Q: The target is the replication initiator A N-terminal domain-containing protein from an unclassified Butyrivibrio.

Target sequence: MKLDYHYGRQAFQYAMVEIPLLMFIDEAFEPLSIEAKVVYGLLLQRIKMANRNGWRDEEGRLYVIYPLDQMSKDIGLSTRTISLSLKQLEAIGIIDIVIRGQGRPNIYYVKNFIYKDEESDSRGAKIASLE

Starting minibinder: SLSRREVIREVLPLLRELEREYRAEARRAEAEGDEDALRALRDSEVPIYLDLGDDPKAIIEPFLDGRRVIIVLEAAAAQ

Predicted complex (target, then binder):
Amino acid sequence: MKLDYHYGRQAFQYAMVEIPLLMFIDEAFEPLSIEAKVVYGLLLQRIKMANRNGWRDEEGRLYVIYPLDQMSKDIGLSTRTISLSLKQLEAIGIIDIVIRGQGRPNIYYVKNFIYKDEESDSRGAKIASLE
Amino acid sequence: SLSRREVIREVLPLLRELEREYRAEARRAEAEGDEDALRALRDSEVPIYLDLGDDPKAIIEPFLDGRRVIIVLEAAAAQ
Repeated sequence: MKLDYHYGRQAFQYAMVEIPLLMFIDEAFEPLSIEAKVVYGLLLQRIKMANRNGWRDEEGRLYVIYPLDQMSKDIGLSTRTISLSLKQLEAIGIIDIVIRGQGRPNIYYVKNFIYKDEESDSRGAKIASLE
Repeated sequence: SLSRREVIREVLPLLRELEREYRAEARRAEAEGDEDALRALRDSEVPIYLDLGDDPKAIIEPFLDGRRVIIVLEAAAAQ
């Protein structure tokens, strides 16, 4: 099977989740299940919308509000799988999760990829910035 | 048409195979000092898209040449 770029008219007919290719090759992402990488792509899609609309906290950080049930409907994974995936993402530090309680949806901060060879250390300097 | 659950069930094994191949190439390139291969892997701005729409049109090229993997989640509203 061969992949190609979207062609103009067809690209506007589809919603897409983008998963950075670096998540598949860099050692920093080895702890993540494939499901977690898919969930991250789903969060990126929402954060791109937040960026266009200027949804930022008081410190200027972009965030999204995304109910687990809605994520499950959007991507087809169970809420249990999504919850485990989110914990994996938080554990490597690529997202922050703010639990609000009282049944309110969680708030997610999605951090930039940083790809800088000169900052090599135990955290992996191969993480690229997503833009 | 396939449900979101059915599509993701078909796509996940393909993504796992792709990851295995990319990781193997990265480890080979590191072990052999193949700087051109490492640069090609690192220079990827190509995202991997998931197509979870009504059609089974998930298109995955499981190879390590920097080509874009495009998997579309669902059809956008057409005008």

A: All structures and binding changes here are a computer model's predictions, not measurements.

Q: What happens when the binder takes p.Glu19Ser in its first helix and p.Glu74Lys in a loop?

A: Predicted binding is greatly reduced. Binder Glu19 originally rests against target Phe24 and forms a salt bridge with target Lys37, while binder Glu74 has no lasting contact. Serine is probably too short to replace those interactions, but the variant cannot be placed reliably, and either substitution could be responsible. The starting design remains the parent, the one the next step builds on.

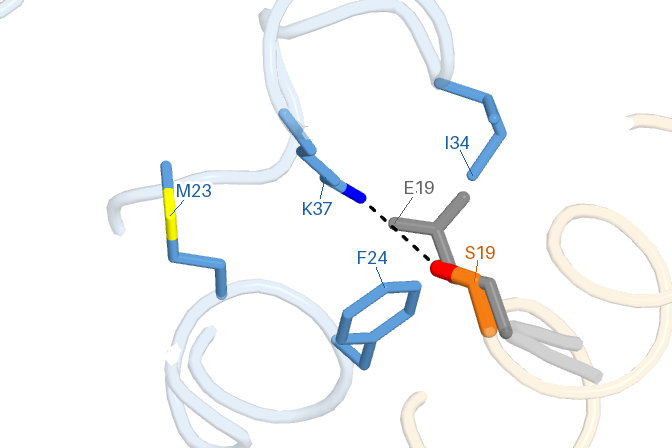
The p.Glu19Ser site with target Met23, Phe24, Ile34 and Lys37, showing the old side chain in gray, the new in orange and target residues in blue. Here and below, any dashes link polar atoms that lie close in one sampled model; only those that persist from model to model count as bonds in the text.

Q: What about p.Leu18Ser in the first helix with p.Val69Thr in a loop?

A: The pair is predicted to be harmful and is dropped. Neither original residue contacts the target steadily, and the new serine only grazes target Phe24. The binder shifts, losing hydrogen bonds to the backbone of target Asp74 and Val17. Making two hydrophobic residues polar may disturb the binder's own packing.

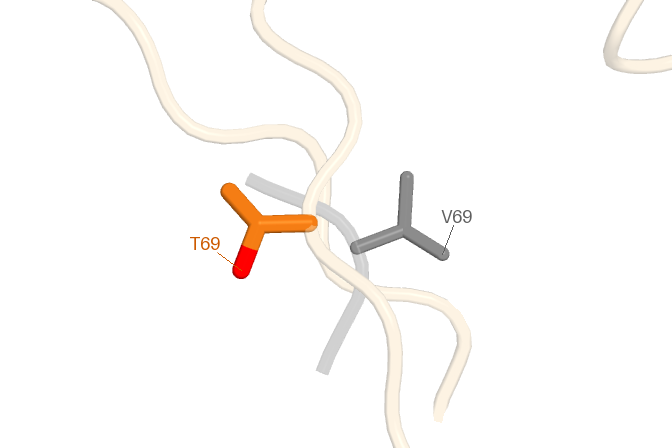
The p.Val69Thr site, with the old binder overlaid on the new pose.

Q: And p.Ser44Ile, in the loop before the binder's strand?

A: Predicted binding is reduced, so serine stays. Both side chains lie against target Leu21, and the shifted binder even adds a contact from its Ile8 to target Ile75. The contacts don't explain the loss, though a bulky, branched residue may fit this loop poorly.

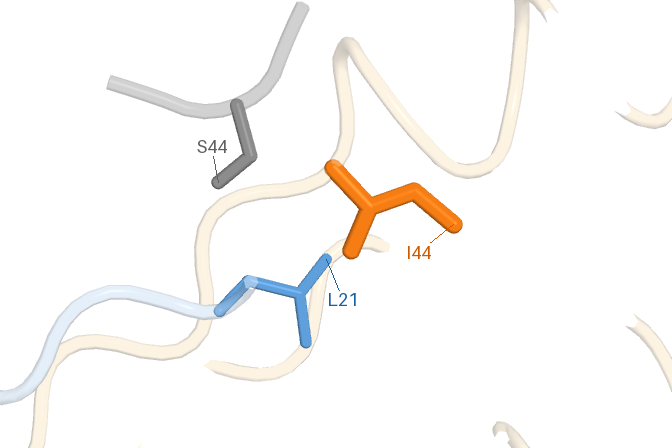
The p.Ser44Ile substitution beside target Leu21.

Q: How does p.Pro47Arg in the strand fare with p.Ile59Val in the third helix?

A: Predicted binding is improved, and both enter the parent. Proline only brushes target Ile19, whereas arginine lies against target Met16 and Glu18, pairing its positive charge with the glutamate. Binder position 59 has no steady contact before or after.

The strand pairing also slides by two residues. Binder Val46 and Ser44 gain backbone hydrogen bonds to target Ile19 and Leu21 respectively, while binder Leu50 loses its bond to target Val17. Arginine plausibly helps through its charge and by replacing a residue that constrains the backbone, but this step doesn't separate the two substitutions.

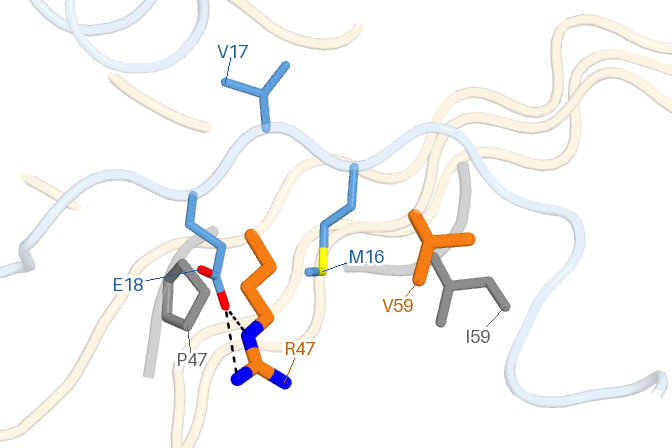
The p.Pro47Arg and p.Ile59Val sites with target Met16, Val17 and Glu18, the old binder overlaid on the new pose.

Q: What follows from p.Leu12Trp and p.Leu15Ser, both in the first helix?

A: Predicted binding is sharply reduced, and the leucines stay. Binder position 12 trades target Glu35 for Ile34, and position 15 trades target Ile34 for Phe24. Binder Arg16 also loses its salt bridge to target Glu35. A large ring beside a small polar residue may seat the helix badly, though their separate effects are unknown.

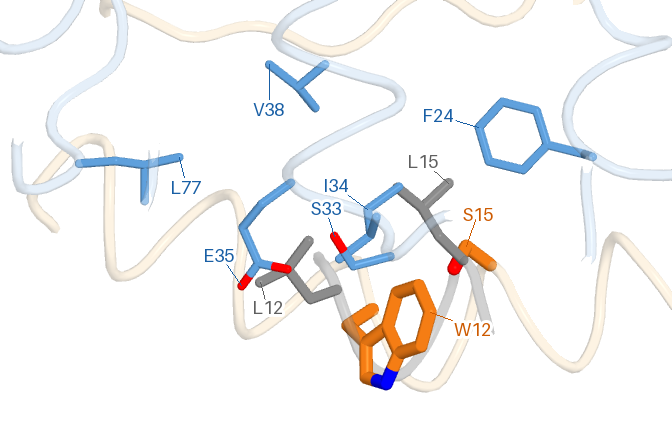
The p.Leu12Trp and p.Leu15Ser substitutions near target Phe24, Ile34, Glu35 and Val38.

Q: And p.Arg5Gln in the first helix with p.Leu50Ala just past the strand?

A: These are predicted to be harmful, so the parent stands. Binder position 5 only skims target Gly76 either way. Binder Leu50 has a backbone hydrogen bond to target Ala15, but alanine keeps no steady contact. The larger side chain may help hold that backbone in place, although the other substitution could contribute.

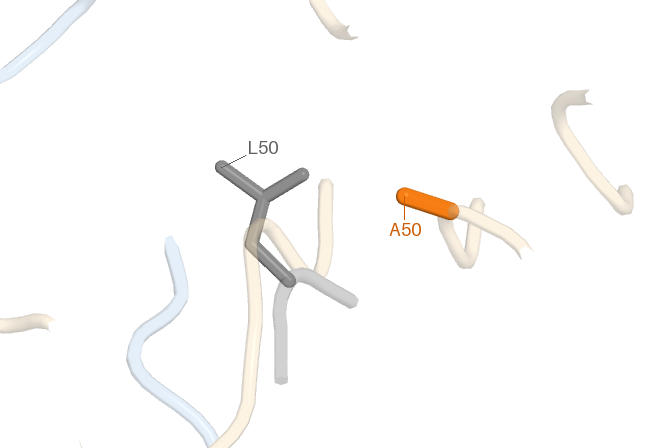
The p.Leu50Ala site, with the old binder superimposed on the new pose.

Q: What do p.Glu19Gln in the first helix and p.Tyr49Pro in the strand do?

A: They improve predicted binding and are carried forward. Glutamine replaces the salt bridge to target Lys37 with a hydrogen bond, keeps target Phe24 and adds target Ile34. A neutral amide may suit this partly hydrophobic spot. Proline keeps target Met16 but gives up target Tyr14. As the pose adjusts, binder Leu18 reaches target Phe24 and binder Leu50 meets target Val17. Neither substitution can be credited alone.

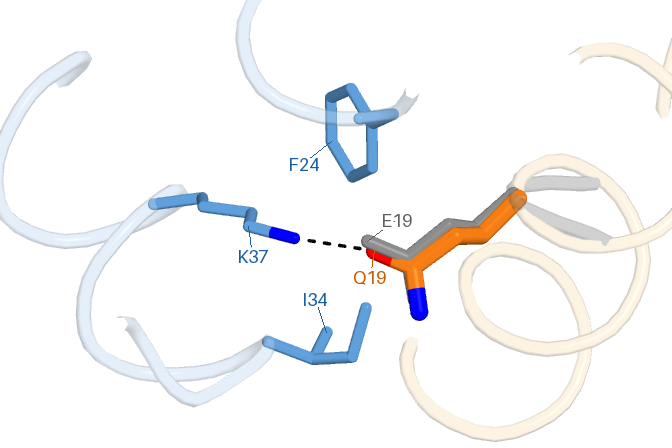
The p.Glu19Gln substitution with target Phe24, Ile34 and Lys37.

Q: How about p.Ile48Val in the strand?

A: It is predicted to be helpful and joins the parent. The backbone hydrogen bond to target Val17 persists, while target Ile75 now touches binder Ile8 instead of binder Leu50. Valine keeps the branching that suits a strand with one carbon fewer, which may ease the fit.

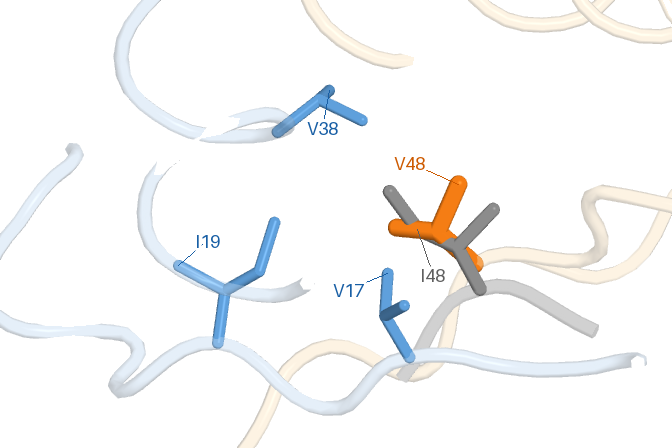
The p.Ile48Val substitution with target Val17, Ile19 and Val38.

Q: And p.Leu50Ile, in the loop after the strand?

A: Predicted binding is greatly reduced, so leucine stays. Isoleucine still touches target Val17 and adds target Ile75, but the backbone hydrogen bond to target Ala15 disappears, as it does with alanine. Leucine's particular shape may be what allows packing and backbone pairing together.

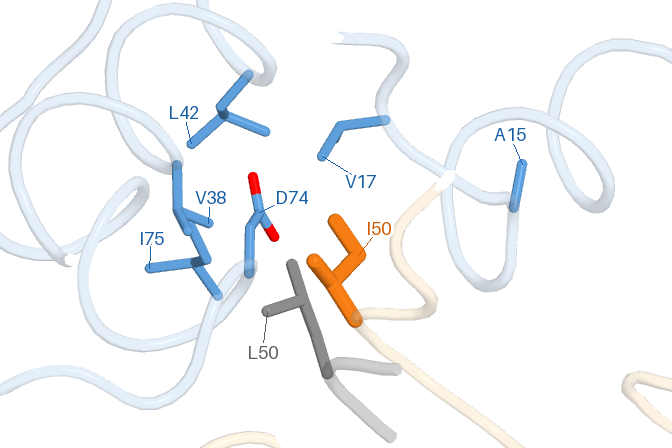
The p.Leu50Ile substitution near target Ala15, Val17 and Ile75.

Q: What comes of p.Arg4Tyr with p.Gln19Tyr, both in the first helix?

A: This step is predicted to be very harmful and is discarded. Binder Arg4 hydrogen-bonds to the backbone of target Tyr14 and Asp74. In a different pose, its replacement lies against target Ala15, Val17 and Ile75 and hydrogen-bonds to target Gln45. Binder Tyr19 touches target Phe24 and Lys37 without glutamine's hydrogen bond. Lost polar contacts at either site could matter.

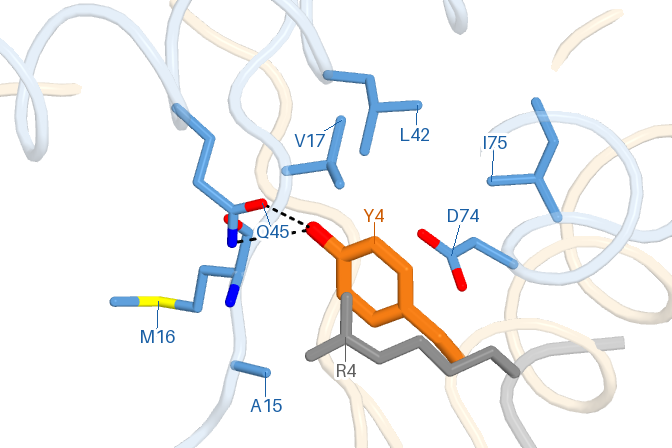
The p.Arg4Tyr site near target Ala15, Val17, Gln45 and Ile75, with the old binder overlaid on the new pose.

Q: What does p.Arg4Val do by itself?

A: It strongly reduces predicted binding, and arginine is retained. No reliable bound arrangement emerges. Valine is short and has no side-chain donors for the backbone of target Tyr14 and Asp74, suggesting that those hydrogen bonds anchor this end of the helix.

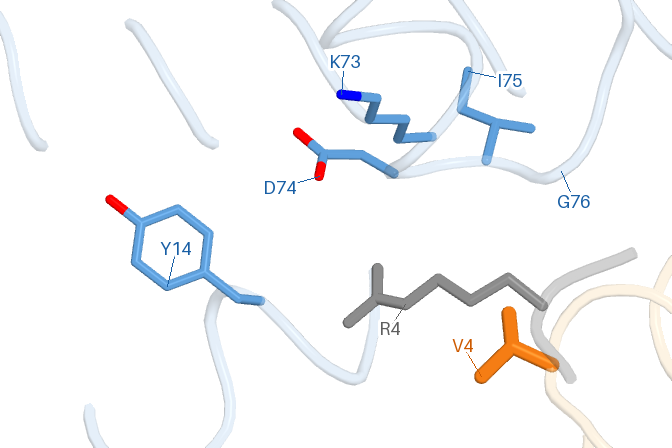
The p.Arg4Val variant placed on the earlier pose, near target Tyr14, Lys73 and Asp74.

Q: And p.Arg47Glu in the strand?

A: Predicted binding is heavily reduced, leaving the parent as it is. The salt bridge to target Glu18 vanishes, the new glutamate finds no steady partner, and binder Arg23 and Ala26 come off target Ile25. Repulsion between the glutamates is a likely cause, consistent with the earlier gain when arginine arrives here.

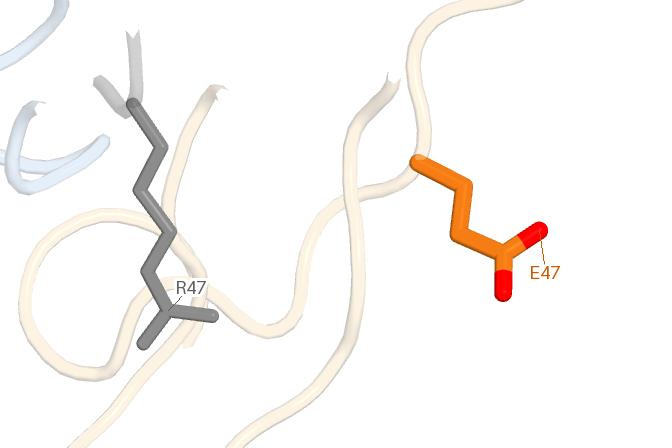
The p.Arg47Glu site, with the old binder laid over the new pose.

Q: How does p.Ser44Gly fare in the loop before the strand?

A: Predicted binding is essentially unchanged, and the parent keeps serine. Glycine loses the backbone hydrogen bond to target Leu21 and hardly meets that residue. New contacts may compensate, including a salt bridge from binder Arg42 to target Asp26. Given the isoleucine result, this position seems to prefer small residues.

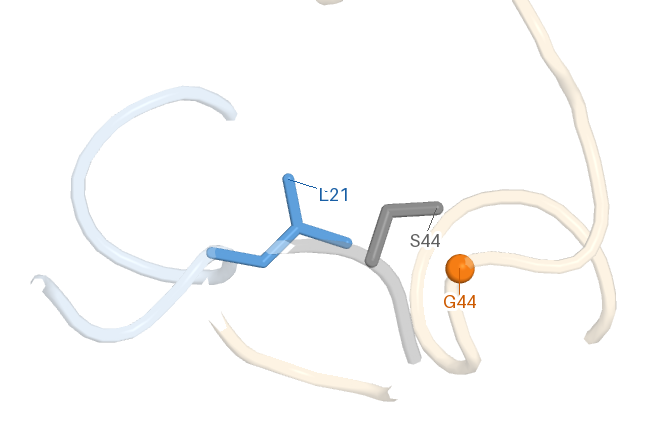
The p.Ser44Gly substitution beside target Leu21.

Q: What about p.Ile8Phe in the first helix?

A: It is predicted to be very harmful and is not kept. Isoleucine nestles against target Ile75, Gly76 and Leu77. Phenylalanine retains only target Leu77 and reaches target Val38 as the binder shifts. The ring is probably too bulky to fit the same way, despite being hydrophobic too.

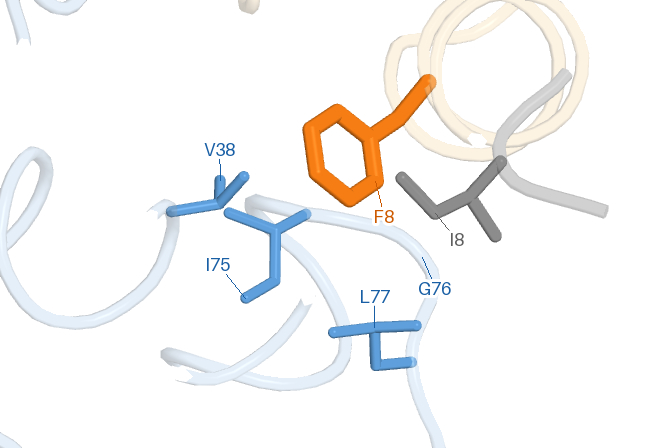
The p.Ile8Phe substitution with target Val38, Ile75, Gly76 and Leu77.

Q: And p.Arg39His with p.Asp43Gly, in the second helix?

A: Together they are predicted to be harmless, but bring no gain and aren't adopted. Neither position has a steady target contact before or after. Binder Asp51 stops packing against target Ala15, apparently at little cost.

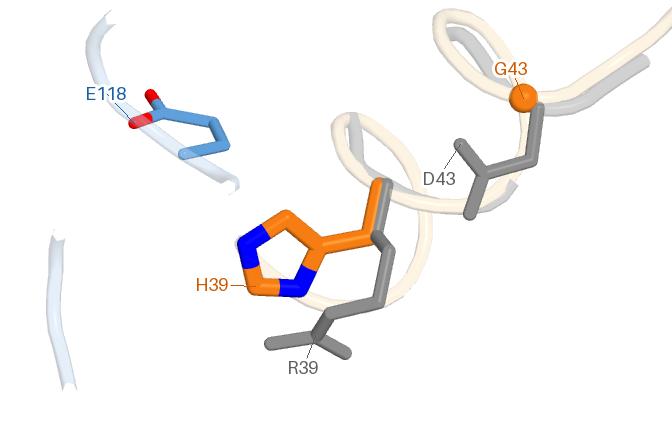
The p.Arg39His and p.Asp43Gly sites with target Glu118, the old binder overlaid on the new pose.

Q: What happens with p.Arg4Tyr alone?

A: Predicted binding is greatly reduced, so arginine stays. Tyrosine leans on target Lys73 and Asp74 but loses arginine's hydrogen bonds to the target backbone, and binder Asp51 loses its backbone bond to target Ala15. Tyrosine here is thus enough for a large loss without any change at binder position 19. Packing seems a poor substitute for arginine's hydrogen bonds.

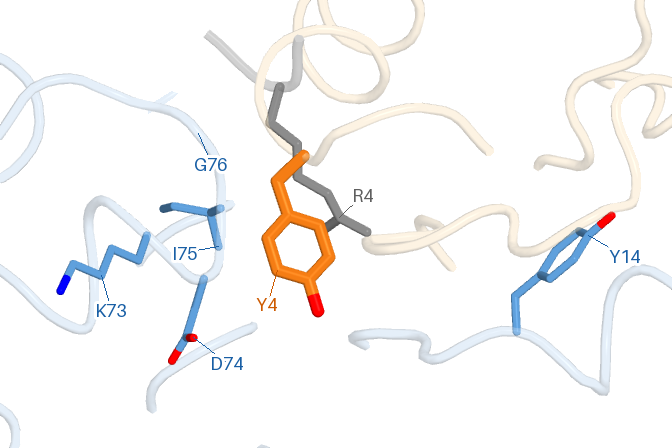
The p.Arg4Tyr substitution near target Tyr14, Lys73 and Asp74.

Q: And p.Asp43Ser in the second helix?

A: Predicted binding is about the same, and the parent is retained. Neither residue engages the target steadily, which fits the tolerance for glycine here.

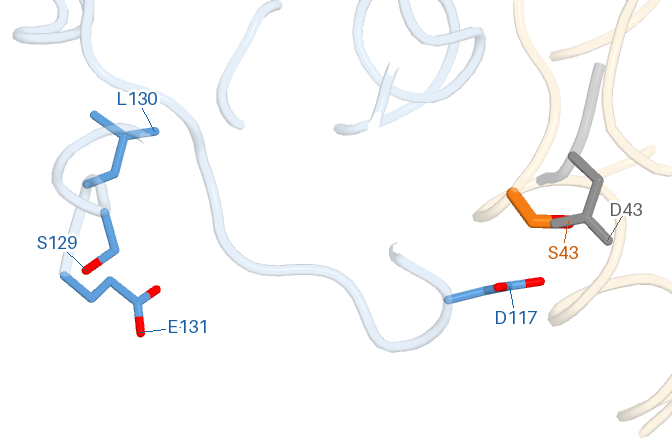
The p.Asp43Ser substitution with target Asp117, Ser129, Leu130 and Glu131.

Q: Which design comes out best overall?

A: The one carrying p.Glu19Gln, p.Pro47Arg, p.Ile48Val, p.Tyr49Pro and p.Ile59Val. Its predicted binding is greatly improved over the start, and its interface is modelled with confidence.

Final sequence: SLSRREVIREVLPLLRELQREYRAEARRAEAEGDEDALRALRDSEVRVPLDLGDDPKAVIEPFLDGRRVIIVLEAAAAQ

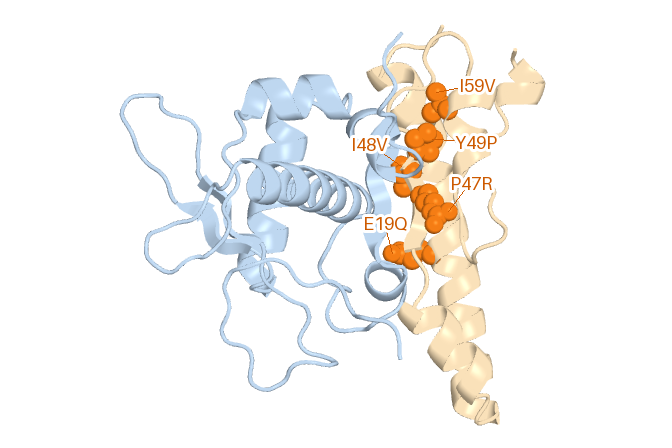
The whole final complex, with the target in pale blue, the binder in pale orange and side chains that differ from the start as orange spheres.

Q: So what does this target want from a binder?

A: The predictions favor a helix and a strand working together. On the binder's helix, they favor arginine at 4 to hydrogen-bond to the backbone of target Tyr14 and Asp74, and a compact hydrophobic isoleucine at 8 against target Ile75 to Leu77. Paired substitutions give less direct support for leucines at 12 and 15 and glutamine at 19, along target Phe24, Ile34, Glu35 and Lys37.

Along the strand and its flanking loops, they favor backbone pairing with target Ala15, Val17, Ile19 and Leu21. The preferred binder side chains are a small one at 44, a positive arginine at 47 facing target Glu18, valine at 48 and leucine at 50.

Binder positions 39 and 43 appear tolerant. The predictions argue against valine or tyrosine at 4, phenylalanine at 8, negative charge at 47, and isoleucine at 44 or 50.